User: One leucine in a loop of this target, the Rieske domain-containing protein from Porphyromonas sp. COT-239 OH1446, is surrounded by side chains of the starting nanobody. What does that binder hold on to, and how can substitutions be judged?

The target is: MPVHYELHLADPRFRPLSTPGGVVLITQAETSIDALGLGGLIVVRSPLEADRFFAYDLACPLERSREHRLHLDELEAVCETCHSHFDLLSGHGAPLSGPAESPLGRYRALYDRDRGVVSIRP

The starting nanobody is: QVQLVESGGGLVQAGGSLRLSCTASGRTNSIFLSAWFRQAPGKERDRVSAIFVRAGGPWYHDSVKGRFTISRDNAKNTVYLQMNSLKPEDTAVYYCAALGLVPNSGGKLTWYWGQGTQVTVSS

Structure prediction before any mutation:
């Protein structure tokens, strides 16, 4: 899926990413070059490696629809349509329970520490 | 909310082995990650190894890869660190840690810590 987004860590909207395992959701394009995959983006700060981030598609990999976005429940992504639960913390987006057998869509999250920016790319 | 108790430390000759154990009690279903840290005299506390409770493989600091193995028994809420081919440089206090939910915080995580167990490797 097309993905292009620059996440500025100084932005108050992204304050959850200041802590290990912090999670934010991105559903609004802000510039003309922004692309947010199929359902939007989930961005996570690695709980193990402080300078590492993970990025996932917010669309359920089973439902594959913008109308069936995943929701957060205690640091898991959950589809309210099929009731699948997905891991966010290990970087793989693996299914934990429910009917989905494929992991979340994954994107590259490239951290520029000097600029305080996480670039999300395919 | 989570209490961690380590065991298995001690004195061992270089080249020897030790197995550390850490048993969690309390609100253990809120733990996402178990880890071992160590702190040698005059040094900062460093992460040695970690393992996710549900998904994901183990992680090892480069200085211990191939010599140390982390594992977890979820039924017993116990994490182990098998330490083989021990070196004097491995001498440290080893701390069990768990990354888990802060109650009633809307999903915030915190580290819970054990008291530490001394590992001394003699040459």
């Amino acid at each position: 899926m097309p993905v292009h987004y620059e996440l500025h860590l100084a932005d108050p909207r992204f304050r959850p990413l200041s802590t290990p395992g912090g999670v934010v959701l991105i559903t609004q394009a802000e510039t003309s070059i922004d692309a947010l995959g199929l359902g939007g983006l989930i961005v996570v700060r690695s709980p193990l490696e402080a300078d590492r981030f993970f990025a996932y598609d917010l669309a359920c990999p089973l439902e594959r629809s913008r109308e069936h976005r995943l929701h957060l429940d205690e640091l898991e992504a959950v589809c309210e349509t099929c009731h699948s639960h997905f891991d966010l913390l290990s970087g793989h987006g693996a299914p934990l329970s429910g009917p989905a057998e494929s992991p979340l869509g994954r994107y590259r999250a490239l951290y520029d520490r000097d600029r305080g920016v996480v670039s999300i790319r395919p | 909310q989570v209490q961690l108790v380590e065991s298995g430390g001690g004195l061992v000759q270089a080249g020897g082995s030790l197995r550390l154990s850490c048993t969690a009690s309390g609100r253990t279903n809120s733990i996402f990650l178990s880890a071992w840290f160590r702190q040698a005299p005059g040094k900062e506390r460093d992460r040695v190894s970690a393992i996710f409770v549900r998904a994901g493989g183990p992680w090892y600091h480069d200085s211990v890869k191939g010599r140390f193995t982390i594992s977890r028994d979820n039924a017993k809420n116990t994490v182990y660190l098998q330490m083989n081919s021990l070196k004097p440089e491995d001498t440290a206090v080893y701390y069990c840690a768990a990354l888990g939910l802060v109650p009633n915080s809307g999903g915030k995580l915190t580290w819970y810590w054990g008291q530490g167990t001394q590992v001394t490797v003699s040459s």

Reply: Every structure and every effect on binding here is a computational prediction, not a measurement. Numbering runs sequentially along each chain, without an antibody scheme.

That leucine is the target's Leu48. The binder's Leu33, Phe52 and Trp59 rest against it, and framework Arg47 hydrogen-bonds to its backbone. Elsewhere, CDR1 reaches the target's Leu75 and Leu89, CDR2 approaches Glu76 and Asp87, and CDR3 meets Gly21, Glu74 and Leu75. Each variant is compared with its parent, the best design up to that point.

User: What happens with F52D in CDR2 together with L99V in CDR3?

Reply: The pair is computed to be strongly unfavorable, and the variant has no reliable pose. In the parent, Phe52 lies against the target's Pro47, Leu48, Leu89 and Ser90, while Leu99 only grazes Pro47. A carboxylate in that mostly nonpolar patch is a plausible cause, but the two substitutions cannot be separated.

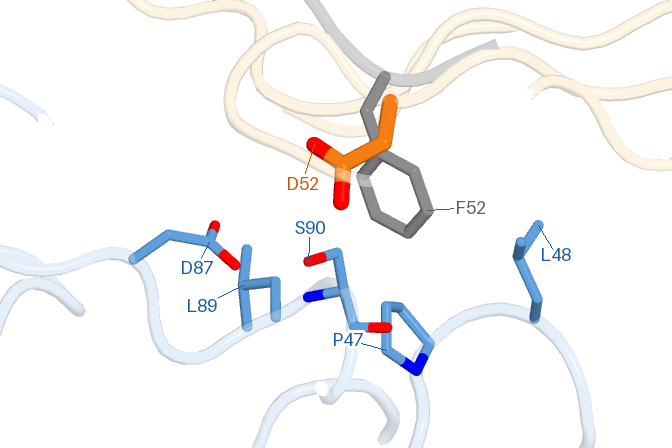
F52D, laid onto the parent's pose near Pro47, Leu48, Asp87, Leu89 and Ser90, with the old side chain gray, the new one orange and target residues blue. Only one of the repeated predictions is pictured each time, with dashes for its possible hydrogen bonds; the text follows the consensus of the predictions, so the two can differ.

User: What about F32Y, in CDR1?

Reply: It is expected to help, and this variant becomes the parent. Tyr32 keeps the phenylalanine's contacts with the target's Leu75 and Leu89, and the binder's Leu101 now also reaches Leu75. The added hydroxyl shows no hydrogen bond in this model, so the gain may come from a closer fit around Leu75.

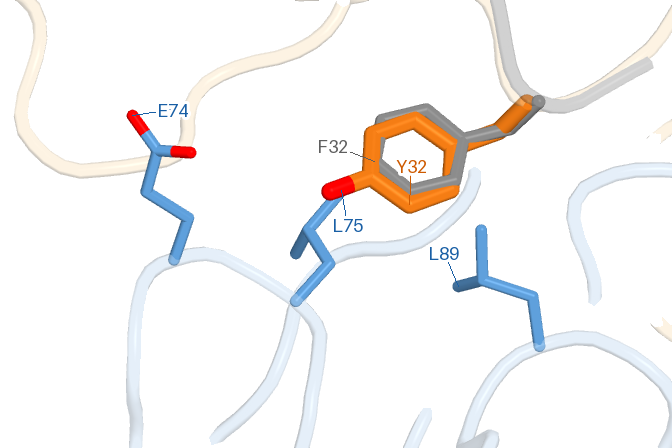
F32Y with the target's Glu74, Leu75 and Leu89.

User: How does L101N in CDR3 fare?

Reply: It is computed to be very unfavorable. Leu101 lies against the target's Glu74 and Leu75, whereas Asn101 hydrogen-bonds to Glu74 and leaves Leu75. The binder's Tyr32 also gains a bond to Glu74. These polar contacts apparently fail to replace the leucine's nonpolar surface.

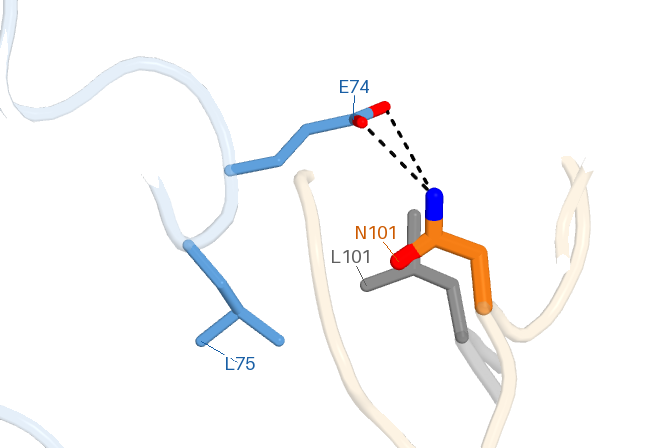
L101N beside the target's Glu74 and Leu75.

User: And a positive charge there, L101K?

Reply: That is expected to hurt, though less than asparagine. Lys101 rests on the target's Glu74 and forms a salt bridge with it, but loses Leu75, and the binder's Phe52 slips off Pro47. Lysine's long carbon chain and charge may recover part of what leucine provides. The parent keeps Leu101.

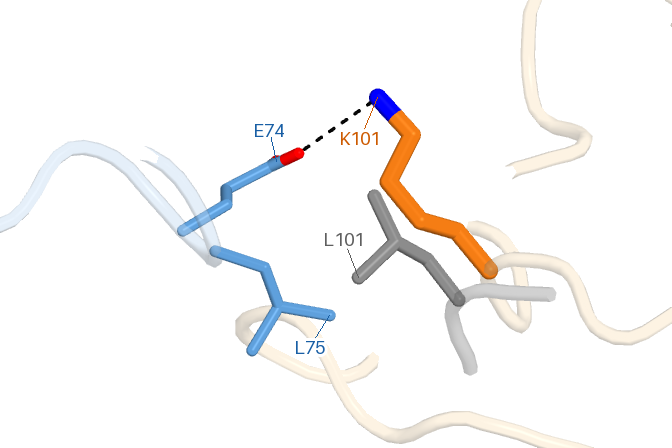
L101K beside the target's Glu74 and Leu75.

User: What does A55F do in CDR2?

Reply: It is expected to hurt badly, leaving no dependable model of the complex. Ala55 sits against the target's Asp87. A phenyl ring may be too bulky for that space, although without a trustworthy pose this remains a guess.

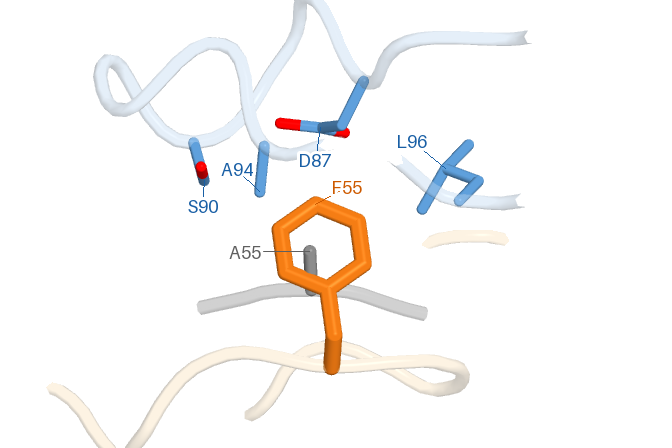
A55F among the target's Asp87, Ser90, Ala94 and Leu96.

User: What about its neighbor, with R54I?

Reply: This substitution is computed to be highly unfavorable. Arg54 forms a salt bridge with the target's Glu76 and leans on Leu96. Isoleucine keeps the Leu96 contact but cannot pair with the glutamate, which suggests that the charge pair is the more valuable part.

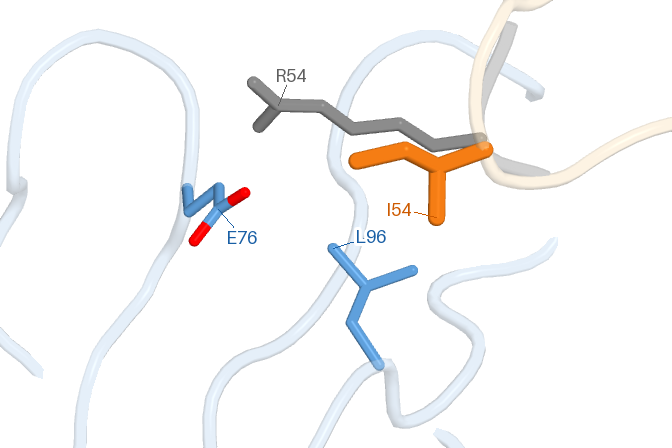
R54I with the target's Glu76 and Leu96.

User: Does a small polar residue, R54S, behave differently?

Reply: It too is expected to hurt greatly. Ser54 hydrogen-bonds to the target's Asp87 but reaches neither Glu76 nor Leu96, and the binder's Ala55 loses its contact with Asp87. Both replacements remove the salt bridge, so arginine's length and charge probably matter here.

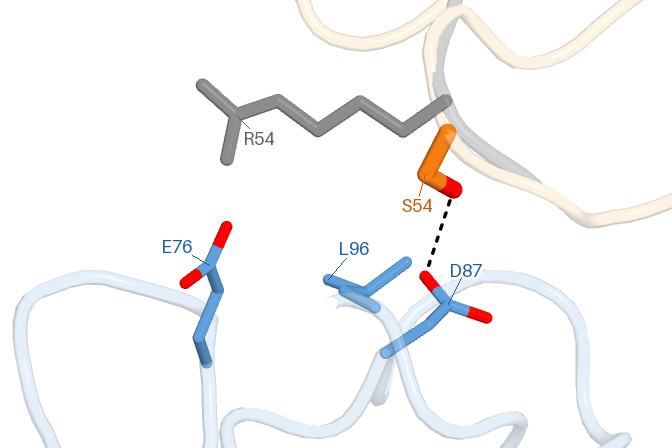
R54S with the target's Glu76, Asp87 and Leu96.

User: What is the effect of L33S in CDR1?

Reply: The computed effect is strongly unfavorable. Leu33 presses against the target's Leu48, which serine hardly reaches. The binder's Ala50 and Trp111 come into contact with Leu48, while Leu101 loses Leu75. The new contacts seem a poor exchange for having one leucine directly against another.

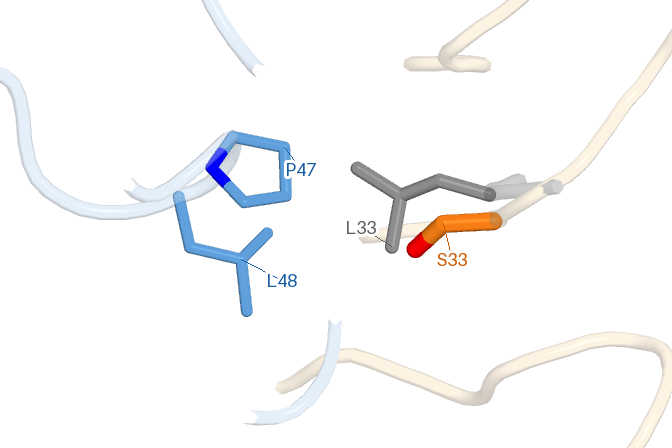
L33S near the target's Pro47 and Leu48.

User: How about F52Q on its own?

Reply: Glutamine is expected to hurt severely. It gives up the ring's contacts with the target's Pro47 and Leu48, and only brushes Asp87, Leu89 and Ser90. The binder's Tyr32 gains Glu74 but loses Leu89, and Ala55 and Leu101 lose contacts too. The ring may therefore help seat the surrounding loops.

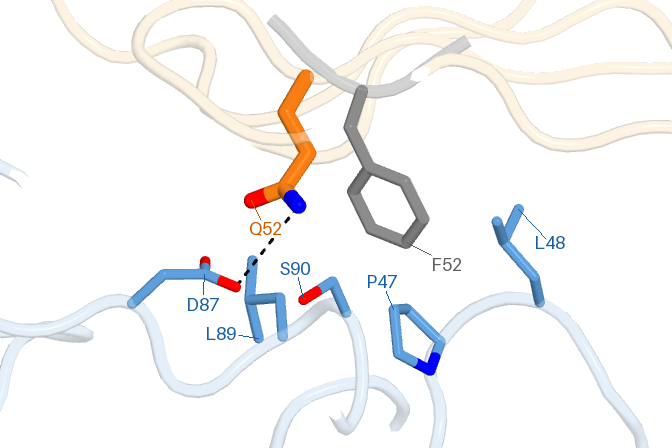
F52Q amid the target's Pro47, Leu48, Asp87, Leu89 and Ser90.

User: What do A55V and G57V do together in CDR2?

Reply: They are computed to be favorable, and both pass into the new parent. Val55 stays on the target's Asp87. Gly57 has no lasting contact, but Val57 reaches Ser90 and His92, and the binder's Ala50 settles against Leu48. Modest added bulk seems to extend the interface, though neither valine can be credited alone. Position 55 accommodates valine in this pairing, consistent with phenylalanine being too large.

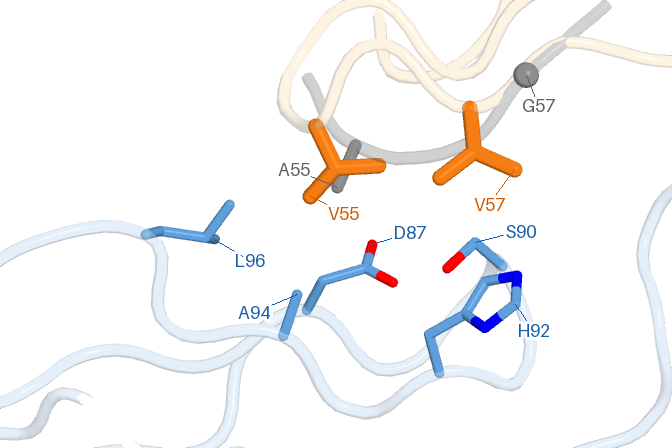
A55V and G57V with the target's Asp87, Ser90, His92, Ala94 and Leu96.

User: What about F52H combined with L101G?

Reply: The combination is computed to be very unfavorable. His52 hydrogen-bonds to the target's Asp87 and touches Ser90, but abandons Pro47, Leu48 and Leu89. Gly101 has no side chain to cover Glu74 and Leu75. Nonpolar contact is lost at both positions, and either loss could be responsible.

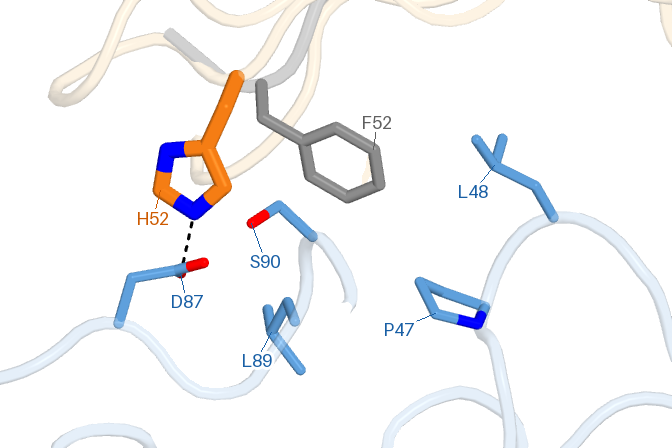
F52H with the target's Pro47, Leu48, Asp87, Leu89 and Ser90.

User: And F52Y?

Reply: It is expected to make little difference, so the parent stays. Tyr52 preserves the contacts with the target's Pro47, Leu48, Leu89 and Ser90, and adds a hydrogen bond to the backbone of Leu89. The shared ring appears to do the work, with no clear benefit from the bond.

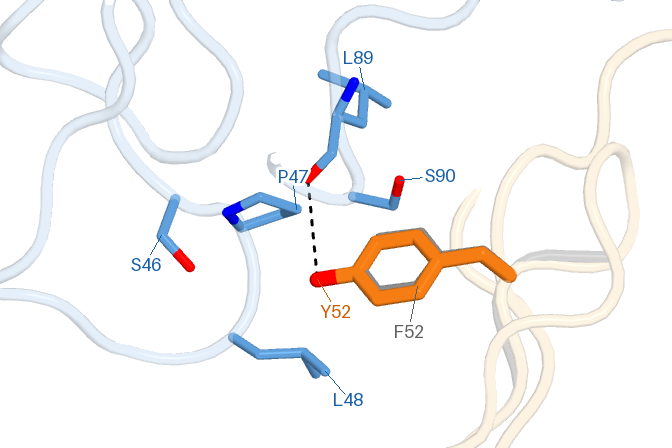
F52Y with the target's Ser46, Pro47, Leu48, Leu89 and Ser90.

User: What if that position is aliphatic, as in F52I?

Reply: Isoleucine is computed to be unfavorable. It holds the target's Leu48, Leu89 and Ser90 but misses Pro47, which the binder's Leu33 touches instead, and Ala50 leaves Leu48. Being nonpolar seems to go only part of the way, since a broad, flat ring spans this patch better.

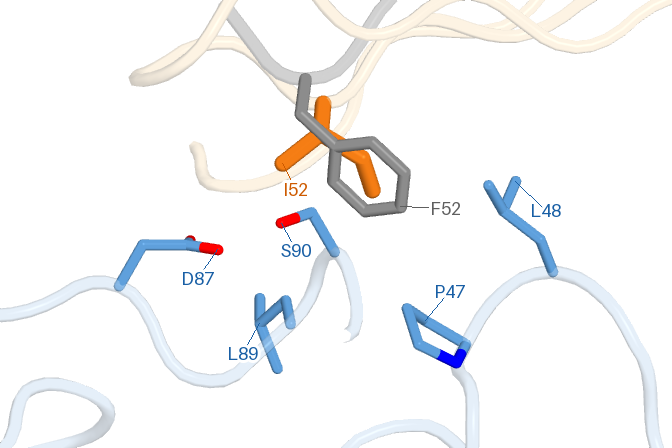
F52I with the target's Pro47, Leu48, Asp87, Leu89 and Ser90.

User: What does A50G do in CDR2?

Reply: The computed effect is about neutral, and it is not adopted. Without the methyl group, position 50 scarcely meets the target's Leu48. The binder's Leu33 and Leu99 pick up Pro47 and Trp59 picks up Glu49, while Leu101 loses Leu75. The alanine's contact looks dispensable, perhaps because these shifts balance out.

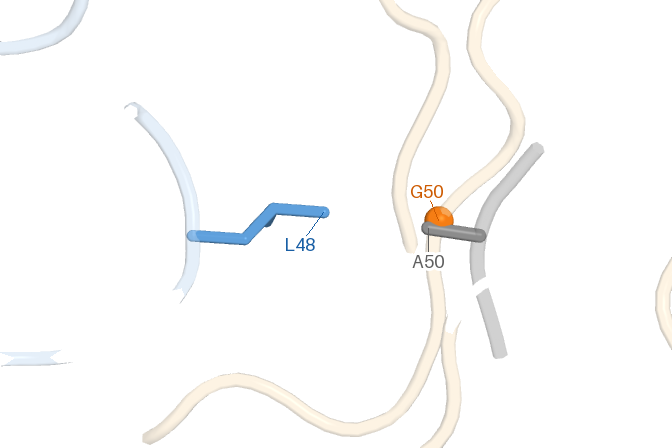
A50G beside the target's Leu48.

User: How does G107T in CDR3 turn out?

Reply: Threonine is expected to help, and it is carried forward into the parent. Gly107 only skims the target's Leu75, while Thr107 rests on both Glu74 and Leu75. The binder's Tyr32 also gains a hydrogen bond to the Leu75 backbone. A small branched side chain may fill a gap or steady the loop.

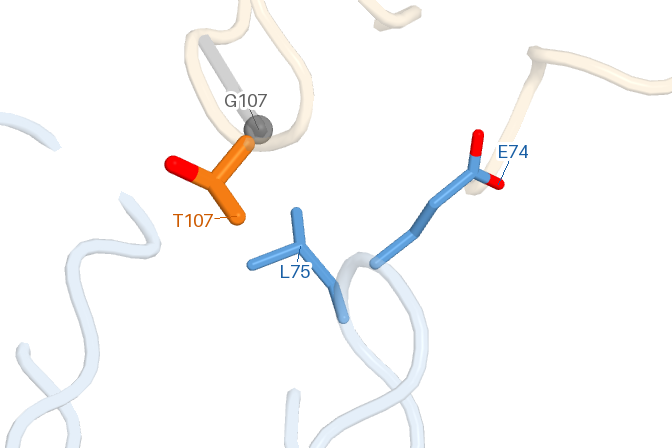
G107T with the target's Glu74 and Leu75.

User: And next door, G106S?

Reply: It is expected neither to help nor to hurt appreciably, so glycine stays. Gly106 grazes the target's Glu74, and serine grazes both Glu74 and Leu75. The binder's Thr107 loses its contacts with both, and Leu101 loses Leu75. The contacts do not explain why this costs so little, and they caution against crediting threonine's benefit to direct contact alone.

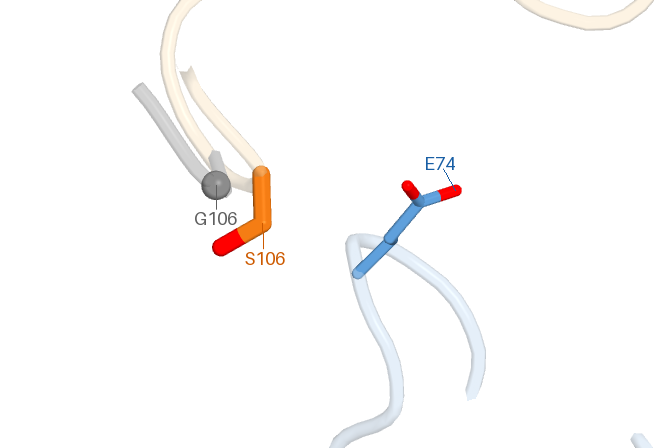
G106S near the target's Glu74.

User: What happens when F52Y and G106S are combined?

Reply: Together they are computed to be roughly neutral, as each is alone, and the parent is retained. Tyr52 keeps the ring contacts and again bonds to the backbone of the target's Leu89. Ser106 now rests on Glu74, while Thr107 comes away from Glu74 and Leu75, and Leu101 from Leu75. Contacts seem to be traded without net gain.

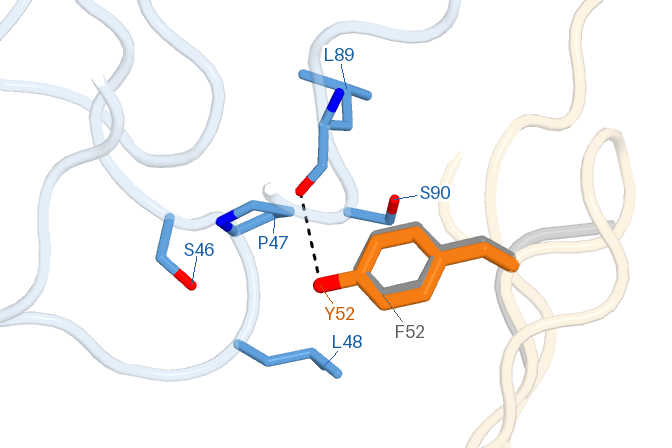
F52Y with the target's Ser46, Pro47, Leu48, Leu89 and Ser90.

User: Which design comes out best overall?

Reply: The one carrying F32Y, A55V, G57V and G107T. Its predicted binding is far better than that of the starting nanobody, and its interface is modelled with confidence. In this model Val55 touches the target's Leu96 as well as Asp87, and Val57 rests on His92.

Its sequence is: QVQLVESGGGLVQAGGSLRLSCTASGRTNSIYLSAWFRQAPGKERDRVSAIFVRVGVPWYHDSVKGRFTISRDNAKNTVYLQMNSLKPEDTAVYYCAALGLVPNSGTKLTWYWGQGTQVTVSS

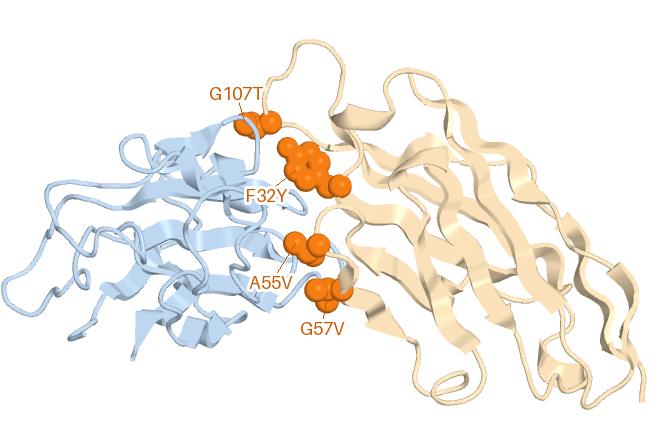
The whole final complex, with the target pale blue, the binder pale orange and side chains that differ from the start as orange spheres.

User: So what does this target want from a binder?

Reply: The predictions favor nonpolar cover for its leucines, together with a well-placed charge. On the binder, that means phenylalanine or tyrosine at 52 across the target's Pro47, Leu48 and Leu89, leucine at 33 against Leu48, and arginine at 54 paired with Glu76. Around the target's Glu74 and Leu75, they favor tyrosine at 32, leucine at 101 and threonine at 107. Valines at 55 and 57 are favored as a pair, near Asp87 and His92. The binder's Arg47, Trp59 and Leu109 also line the interface, but no variant tests them, while positions 50 and 106 tolerate the small changes tried.

The predictions argue against a large ring at 55, removing the charge at 54, and polar replacements for the nonpolar side chains at 33, 52 and 101. At this site, a new hydrogen bond or salt bridge is not expected to make up for lost nonpolar contact.